Student: The target is an Immunity protein 63 domain-containing protein from Arcobacteraceae.

Target sequence: MYEKYKKELSLAKNKLLAIDFFLEKDSDCIATFGNGTTWKIDFNGKWYDNYSYISIRNESSSDNILGQKGVPIWMLIKIFGLDSKDFTTEDKLDFIINHKNKIFDETFQYKRIYDNIRKNIKV

Starting nanobody, numbered sequentially along the chain: QVQLQESGGGLVQAGGSLRLSCAASGRTIEYPTVGWYRQAPGKEREFVATINYERNTKYADSVKGRFTISRDNAKNTVYLQMNSLKPEDTAVYYCAASASFDDWLNPEDPSTYDYWGQGTQVTVSS

A model of the two together, with the target as the first chain:
Amino acid sequence: MYEKYKKELSLAKNKLLAIDFFLEKDSDCIATFGNGTTWKIDFNGKWYDNYSYISIRNESSSDNILGQKGVPIWMLIKIFGLDSKDFTTEDKLDFIINHKNKIFDETFQYKRIYDNIRKNIKV
Amino acid sequence: QVQLQESGGGLVQAGGSLRLSCAASGRTIEYPTVGWYRQAPGKEREFVATINYERNTKYADSVKGRFTISRDNAKNTVYLQMNSLKPEDTAVYYCAASASFDDWLNPEDPSTYDYWGQGTQVTVSS
Repeated sequence: MYEKYKKELSLAKNKLLAIDFFLEKDSDCIATFGNGTTWKIDFNGKWYDNYSYISIRNESSSDNILGQKGVPIWMLIKIFGLDSKDFTTEDKLDFIINHKNKIFDETFQYKRIYDNIRKNIKV
Repeated sequence: QVQLQESGGGLVQAGGSLRLSCAASGRTIEYPTVGWYRQAPGKEREFVATINYERNTKYADSVKGRFTISRDNAKNTVYLQMNSLKPEDTAVYYCAASASFDDWLNPEDPSTYDYWGQGTQVTVSS
């Protein structure tokens, strides 16, 4: 993970202990947390100057979004009926911790809800 | 149909400032990534800046520190504040918007964007 995200990553290490997620991988662009299951939390610093993205994925899923790319935290916040526009990194981590039982549940219909959000954007 | 309309272009002296606006007409685009590109005569279109819904930003090195991208989600409008303008900033400026997740696509790649504006001329005289 880039040095410019060091403060953010340190906060994540401390907060995610509450749900047994530990840093498993740290590269120039991506830090990955896991809890011994197929669920992962990624911090992605590849594309933007000022923030890492936070996303949730499940490596056992055959769905390309949930299984490989990850569901960004702003989309999960919207799925739960909230708006992420003013969330800090700490607010996003607290959201994950407070909703862990629903977020880390393979029966939650991420793809269908994600697709419904996206279809409001039309060409 | 969604159309993007740029405004705020014009002629300005070197060292001056302009503020460009990009507004969508027609349907509202929820959660878009918006980018600014520019094209000078005889050159390829180049990336200037991008902003996503959460206000994460990326700037081209040539404009970093001088240009600021921002968005007003209530007005569905994105702004490019251009300060300390130089003659080499002279170009047609285009806004572009994407319906895709910004986490998966390179916001500097023009193919990331689904919608493009018509462009607004910015001319910086010495």

All structures and binding effects here are computed, with nothing measured.

What happens with Y31K, N56D, F101L and D102S?

Tutor: This variant ranks far worse than the starting design. In the starting binder, Y31 in CDR1 lies against target W74 and K78, N56 in CDR2 against target Y48 and Y51, and F101 in CDR3 against target W74, M75 and Y114. Binder D102 has no stable contact. A lysine at 31 may repel target K78, but no reliable binding mode emerges to show which substitution matters.

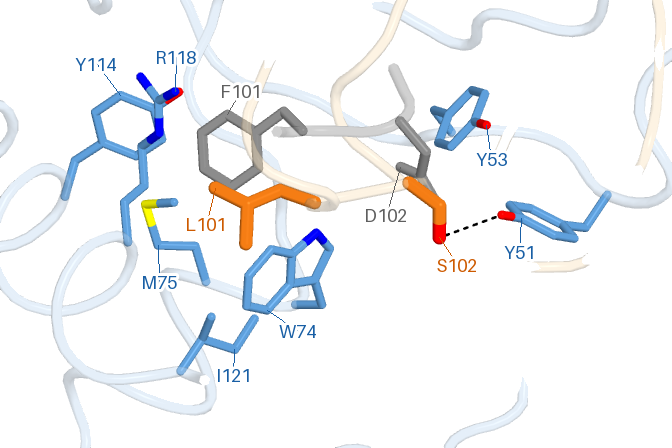
F101L and D102S near target W74, M75 and Y114, with old side chains in gray, new ones in orange and target residues in blue. The close-ups each come from a single predicted structure, whose polar contacts are dashed; the discussion ignores those that don't recur across predictions.

Student: How about E54T with S100K?

Tutor: The pair is expected to hurt badly, and the binder's placement becomes uncertain. E54 in CDR2 normally forms a salt bridge with target K92, hydrogen-bonds to target S84 and rests on target W74. Threonine is shorter and uncharged, so it probably gives up that bridge. In CDR3, S100 only grazes target R118, where a lysine could bring like charges together.

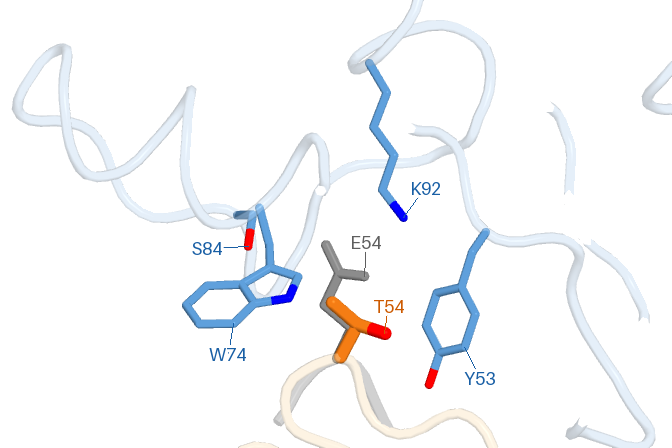
E54T overlaid on the starting pose, beside target W74, S84 and K92.

Student: What do R27S, N52D, Y59T and L105F do?

Tutor: They rank much worse, with no dependable complex. In the original CDR2, N52 sits against target Y48 and hydrogen-bonds to target Y53, while the backbone of Y59 bonds to target D49. Aspartate at 52 would remove a hydrogen-bond donor and put a charge beside aromatic rings, a plausible cost. Binder R27 and L105 make only glancing contact, with target K122 and W47 respectively.

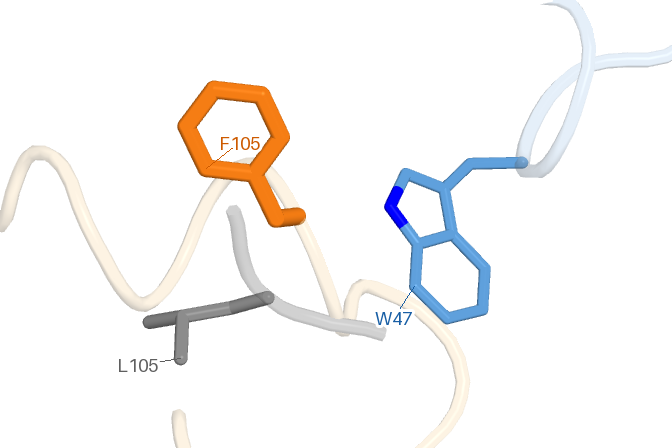
L105F next to target W47, superimposed on the starting pose.

Student: And the aromatic set T33W, F101W, L105W and N106F?

Tutor: It ranks far worse. Beforehand, binder T33 skims target Y48, binder L105 and N106 lie by target W47, and binder F101 already covers the patch around target M75. Large rings can bury more surface, but they need room, and these may crowd the interface. The variant cannot be placed reliably enough to confirm that.

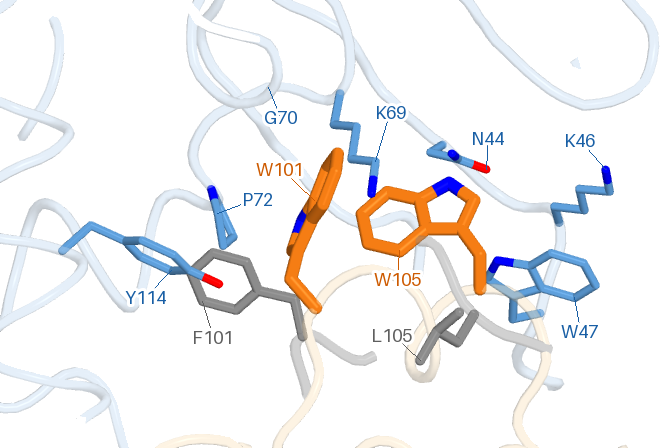
F101W and L105W on the starting pose, with target W47, K69, P72 and Y114.

Student: What about E54M and W104E?

Tutor: These are expected to hurt severely, leaving no clear binding mode. Methionine cannot replace binder E54's salt bridge to target K92. In CDR3, W104 leans on target I65 and K69 and hydrogen-bonds to the latter's backbone. Glutamate might seem suited to a nearby lysine, but it lacks both the broad ring and its hydrogen-bond donor.

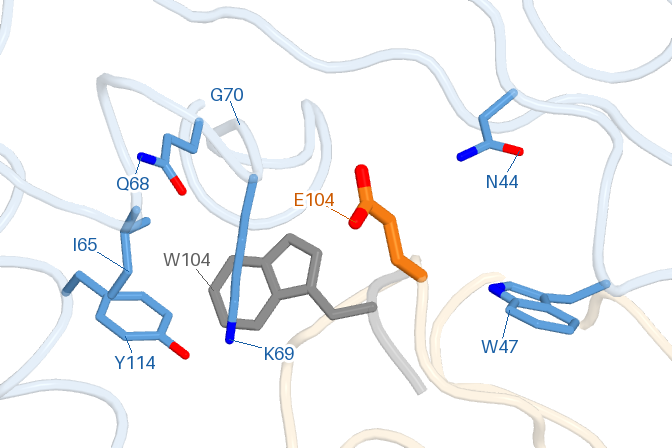
W104E overlaid on the starting pose, near target I65, Q68 and K69.

Student: How does E54K fare alongside F101S?

Tutor: It ranks far worse, and the modelled complex is unreliable. Reversing the charge at binder position 54 would set a lysine opposite target K92. Serine at 101 would leave much of the hydrophobic surface of target W74, M75 and Y114 uncovered. Either could account for the drop.

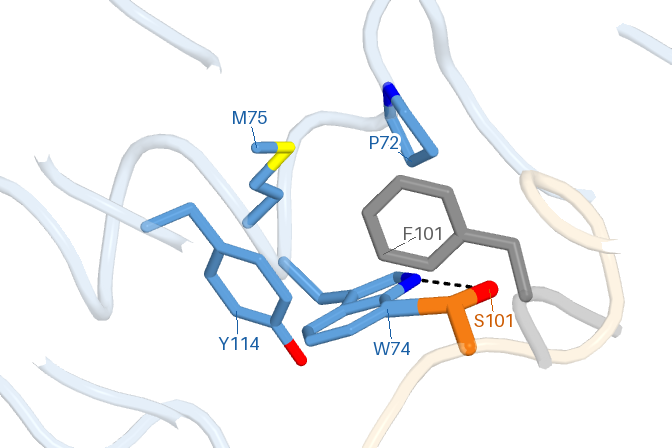
F101S beside target P72, W74, M75 and Y114.

Student: Suppose the substitutions are E30F, E54Y, K58Y and N106I?

Tutor: That combination is expected to hurt greatly. Binder E30, E54 and K58 form salt bridges with target K78, K92 and D49 respectively, and neutral aromatics cannot keep those pairings. Isoleucine also replaces binder N106 against target W47. Lost charge complementarity is a reasonable guess, though there is no trustworthy structure of the variant.

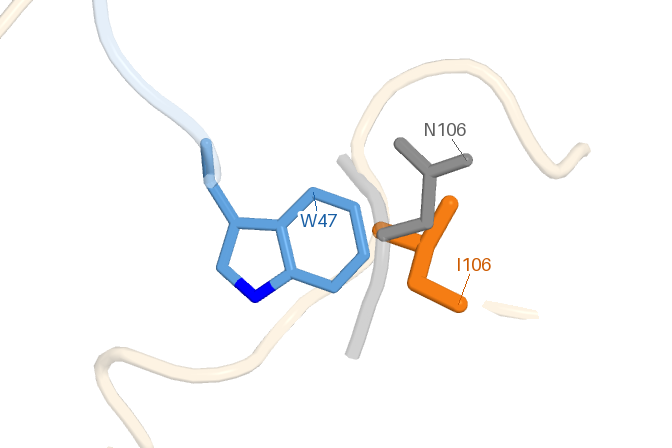
N106I next to target W47, placed on the starting pose.

Student: I29L, Y31F, N52Q and L105V are chemically conservative. How do they rank?

Tutor: Far worse, with no settled placement, so the starting design remains the current lead. Phenylalanine lacks the hydroxyl that binder Y31 can use in its hydrogen bond to target K78. Glutamine at 52 may be too long to preserve the bond to target Y53. Binder I29 and L105 have little or no contact, although they could influence loop shape.

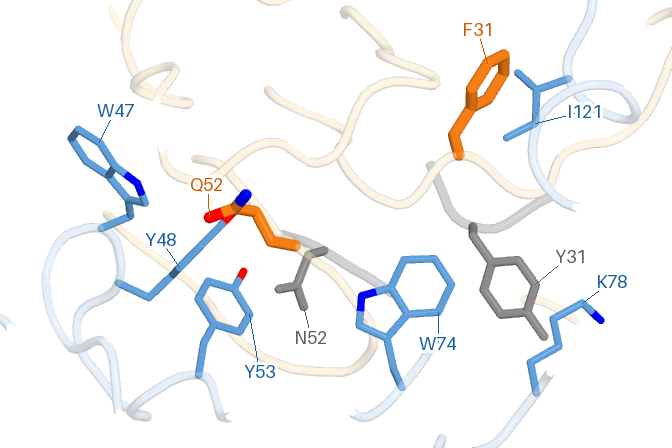
Y31F and N52Q on the starting pose, among target Y48, Y53, W74 and K78.

Student: What comes of N56G with F101L?

Tutor: This variant ranks better and becomes the current lead, with both substitutions carried forward. Binder G56 only brushes target Y48, N50 and Y51, and L101 keeps target W74 while losing firm contact with M75 and Y114. Elsewhere, binder N52 and E54 now settle against target Y51, and binder V2 against target V123. Glycine may let CDR2 sit closer, but neither substitution is isolated. F101L also appears in an earlier, poorly ranked variant, so its companions matter.

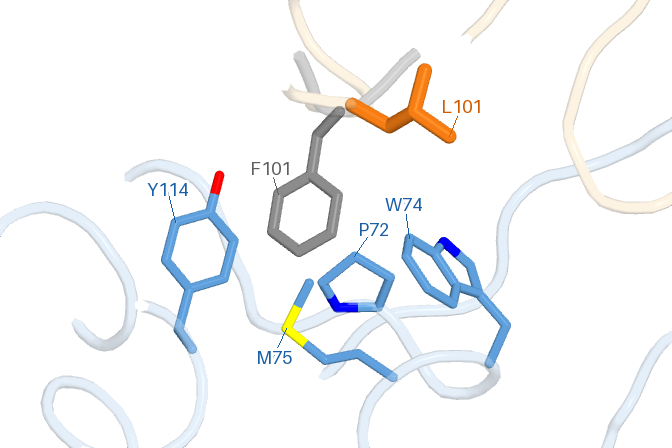
F101L with target P72, W74, M75 and Y114.

Student: From there, what do G56M and L101F do?

Tutor: They rank much worse than the current lead and yield no convincing complex. Phenylalanine at 101 simply restores the starting residue beside target W74. Suspicion therefore leans toward methionine, which may obstruct CDR2's approach to target Y48, N50 and Y51.

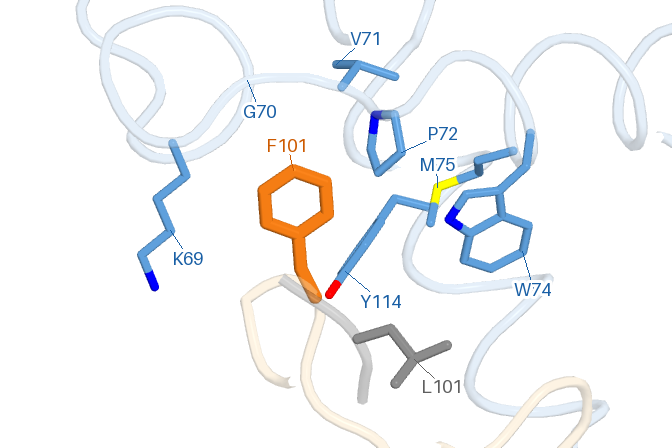
L101F overlaid on the current lead's pose, near target W74, M75 and Y114.

Student: How about R27D, Y53L, L105F and P107Y?

Tutor: The set is expected to hurt a great deal, and the binding mode is unresolved. In the current lead, binder Y53 meets target W74 and hydrogen-bonds to target D83, a bond leucine's side chain cannot make. Binder P107 nestles against target W47 and Y48, while the backbone of binder L105 bonds to that same tryptophan. Replacing the proline could reshape this stretch of CDR3. R27D reverses a charge lightly touching target K122 and V123.

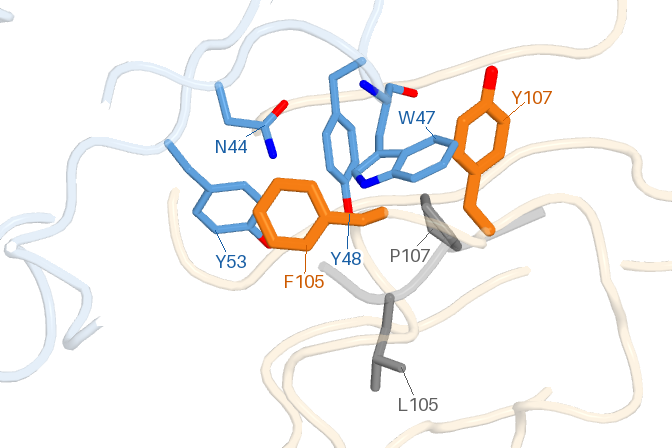
L105F and P107Y on the current lead's pose, beside target W47 and Y48.

Student: And R55G, A99L, D103V and D114E?

Tutor: Together they rank far worse, without a credible placement. Of the original binder residues, only D103 has a firm contact, against target Y53. Binder R55 grazes target N50 and K85, A99 grazes target I121, and D114 has no consistent partner. These contacts do not explain so large a drop.

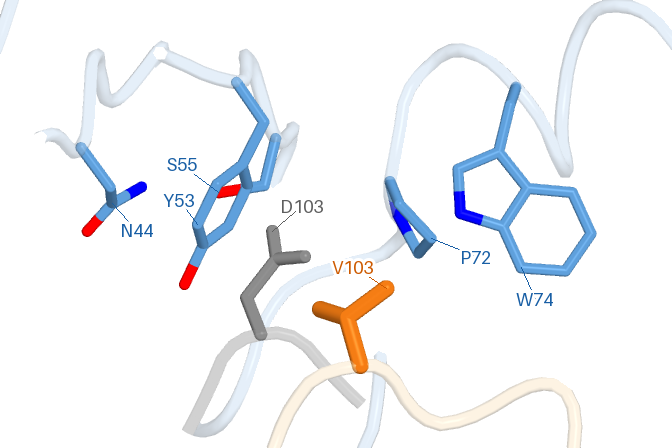
D103V near target N44, Y53 and S55.

Student: What is predicted for Y31D and K58E?

Tutor: They are expected to hurt heavily, and the complex becomes uncertain. Binder Y31 lies against target K78 and I121 and hydrogen-bonds to the lysine. Aspartate offers an opposite charge but sacrifices the ring's reach and surface. Binder K58 rests on target Y48 and pairs with target D49, so glutamate probably turns attraction into repulsion.

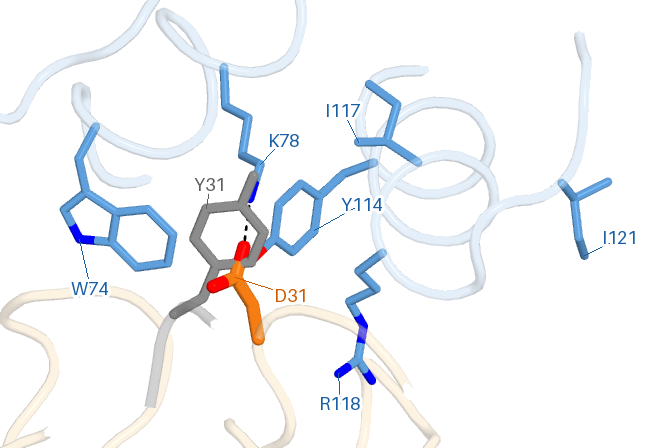
Y31D among target W74, K78 and I121.

Student: What if leucine goes in twice, as G56L and S100L?

Tutor: The variant ranks far worse and has no well-defined binding mode. Binder S100 has only a faint contact with target R118. At 56, leucine may crowd target Y48, N50 and Y51, which would agree with the methionine result, although both come with another substitution.

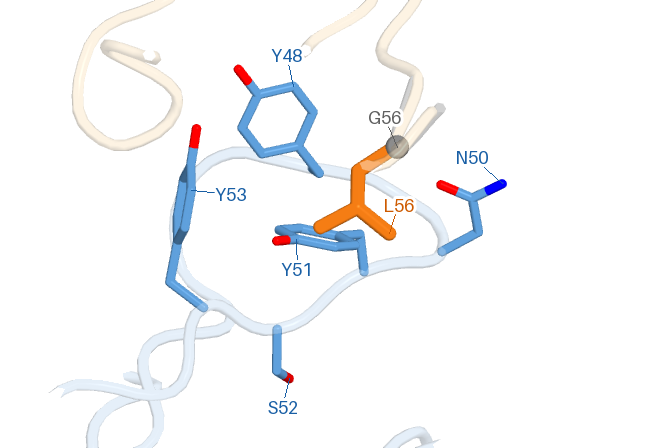
G56L superimposed on the current lead's pose, by target Y48, N50 and Y51.

Student: What do P32F, A99S, D103P and L105K do?

Tutor: They are expected to help, and all four join the current lead. In CDR1, F32 reaches target I121, where proline had no lasting contact. In CDR3, P103 stays against target Y53 and adds backbone hydrogen bonds to target N44 and W47. Binder K105 keeps the backbone bond to target W47, while S99 loses a slight touch on target I121.

Nearby, binder D102 gains a salt bridge with target K69, and W104 meets target I30. In exchange, binder V2 leaves target V123, and binder Y53 and D102 lose hydrogen bonds to target D83 and Y114 respectively. Proline may hold CDR3 in a suitable shape while phenylalanine covers hydrophobic surface, but the credit belongs to the group.

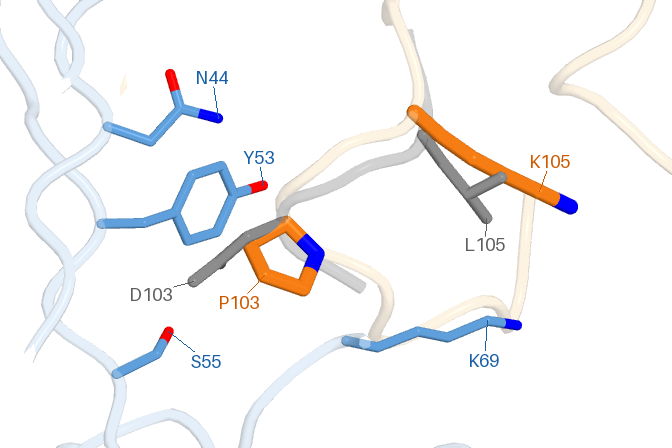
D103P and L105K with target N44, Y53, S55 and K69.

Student: How do R27K, Y53W, K58W and P103W compare?

Tutor: They rank far worse. Binder W103 spreads across target Y53, I65, G70, P72 and M75 and bonds to the backbone of G70, but the bonds to target N44 and W47 disappear. Binder W58 touches target W47, Y48 and D49 without the salt bridge. Where R27 lay against target I121 and K122 and bonded to both backbones, K27 retains only the bond to K122. Binder W53 keeps target W74 but loses target Y53.

Despite small gains elsewhere, binder Y31, T50 and D102 also lose packing. The added aromatic surface apparently cannot repay the lost polar contacts and fit.

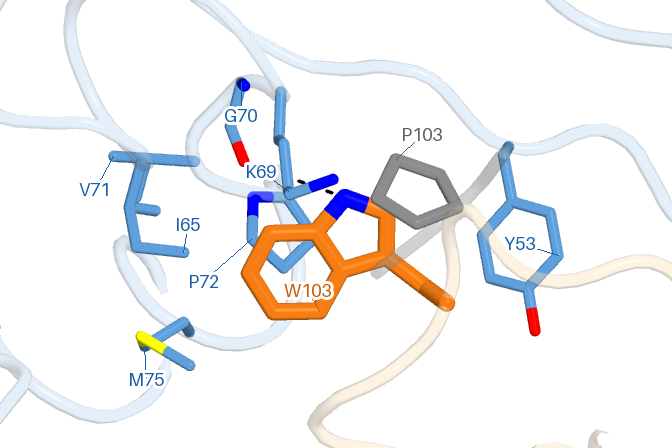
P103W among target Y53, I65, G70, P72 and M75.

Student: What about Y31F, F32H, G56D and T57G?

Tutor: These are expected to hurt substantially, with no reliable complex. Y31F removes the hydroxyl near target K78, and histidine at 32 is a more polar partner for target I121. Binder T57 hydrogen-bonds to target D49 and N50 through its backbone, and to N50 through its side chain too. Glycine could loosen that arrangement, while aspartate at 56 adds bulk and charge beside it.

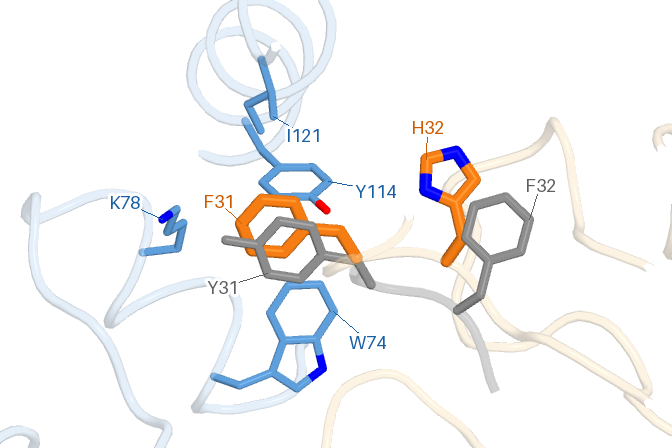
Y31F and F32H near target W74, K78, Y114 and I121.

Student: Which design is best overall?

Tutor: The one carrying P32F, N56G, A99S, F101L, D103P and L105K. It ranks far better than the start, and its interface is predicted with confidence.

Its sequence: QVQLQESGGGLVQAGGSLRLSCAASGRTIEYFTVGWYRQAPGKEREFVATINYERGTKYADSVKGRFTISRDNAKNTVYLQMNSLKPEDTAVYYCAASSSLDPWKNPEDPSTYDYWGQGTQVTVSS

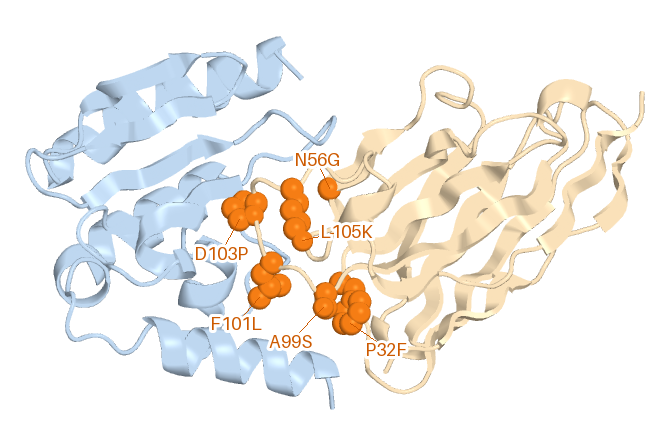
The whole final complex, with the target in pale blue, the binder in pale orange and side chains that differ from the start as orange spheres.

Student: So what does this target want from a binder?

Tutor: The predictions favor hydrophobic contact supported by matched charges, though every substitution comes in a group, so individual preferences are inferences. In CDR1, they favor R27 along target I121 and K122, tyrosine at 31 against target W74 and K78, and phenylalanine at 32 on target I121. In CDR2, they favor N52 against target Y48 and Y51, an acid at 54 for target K92, glycine at 56, T57 bonding to target D49 and N50, and lysine at 58, which joins framework K64 in pairing with target D49.

In CDR3, the preferred design puts leucine at 101 on target W74, M75 and Y114, an acid at 102 and tryptophan at 104 by target K69, and prolines at 103 and 107 by target W47. The predictions argue against removing or reversing the paired charges, dropping the hydroxyl at 31, putting bulk or an acid at 56, and adding several large aromatics at once.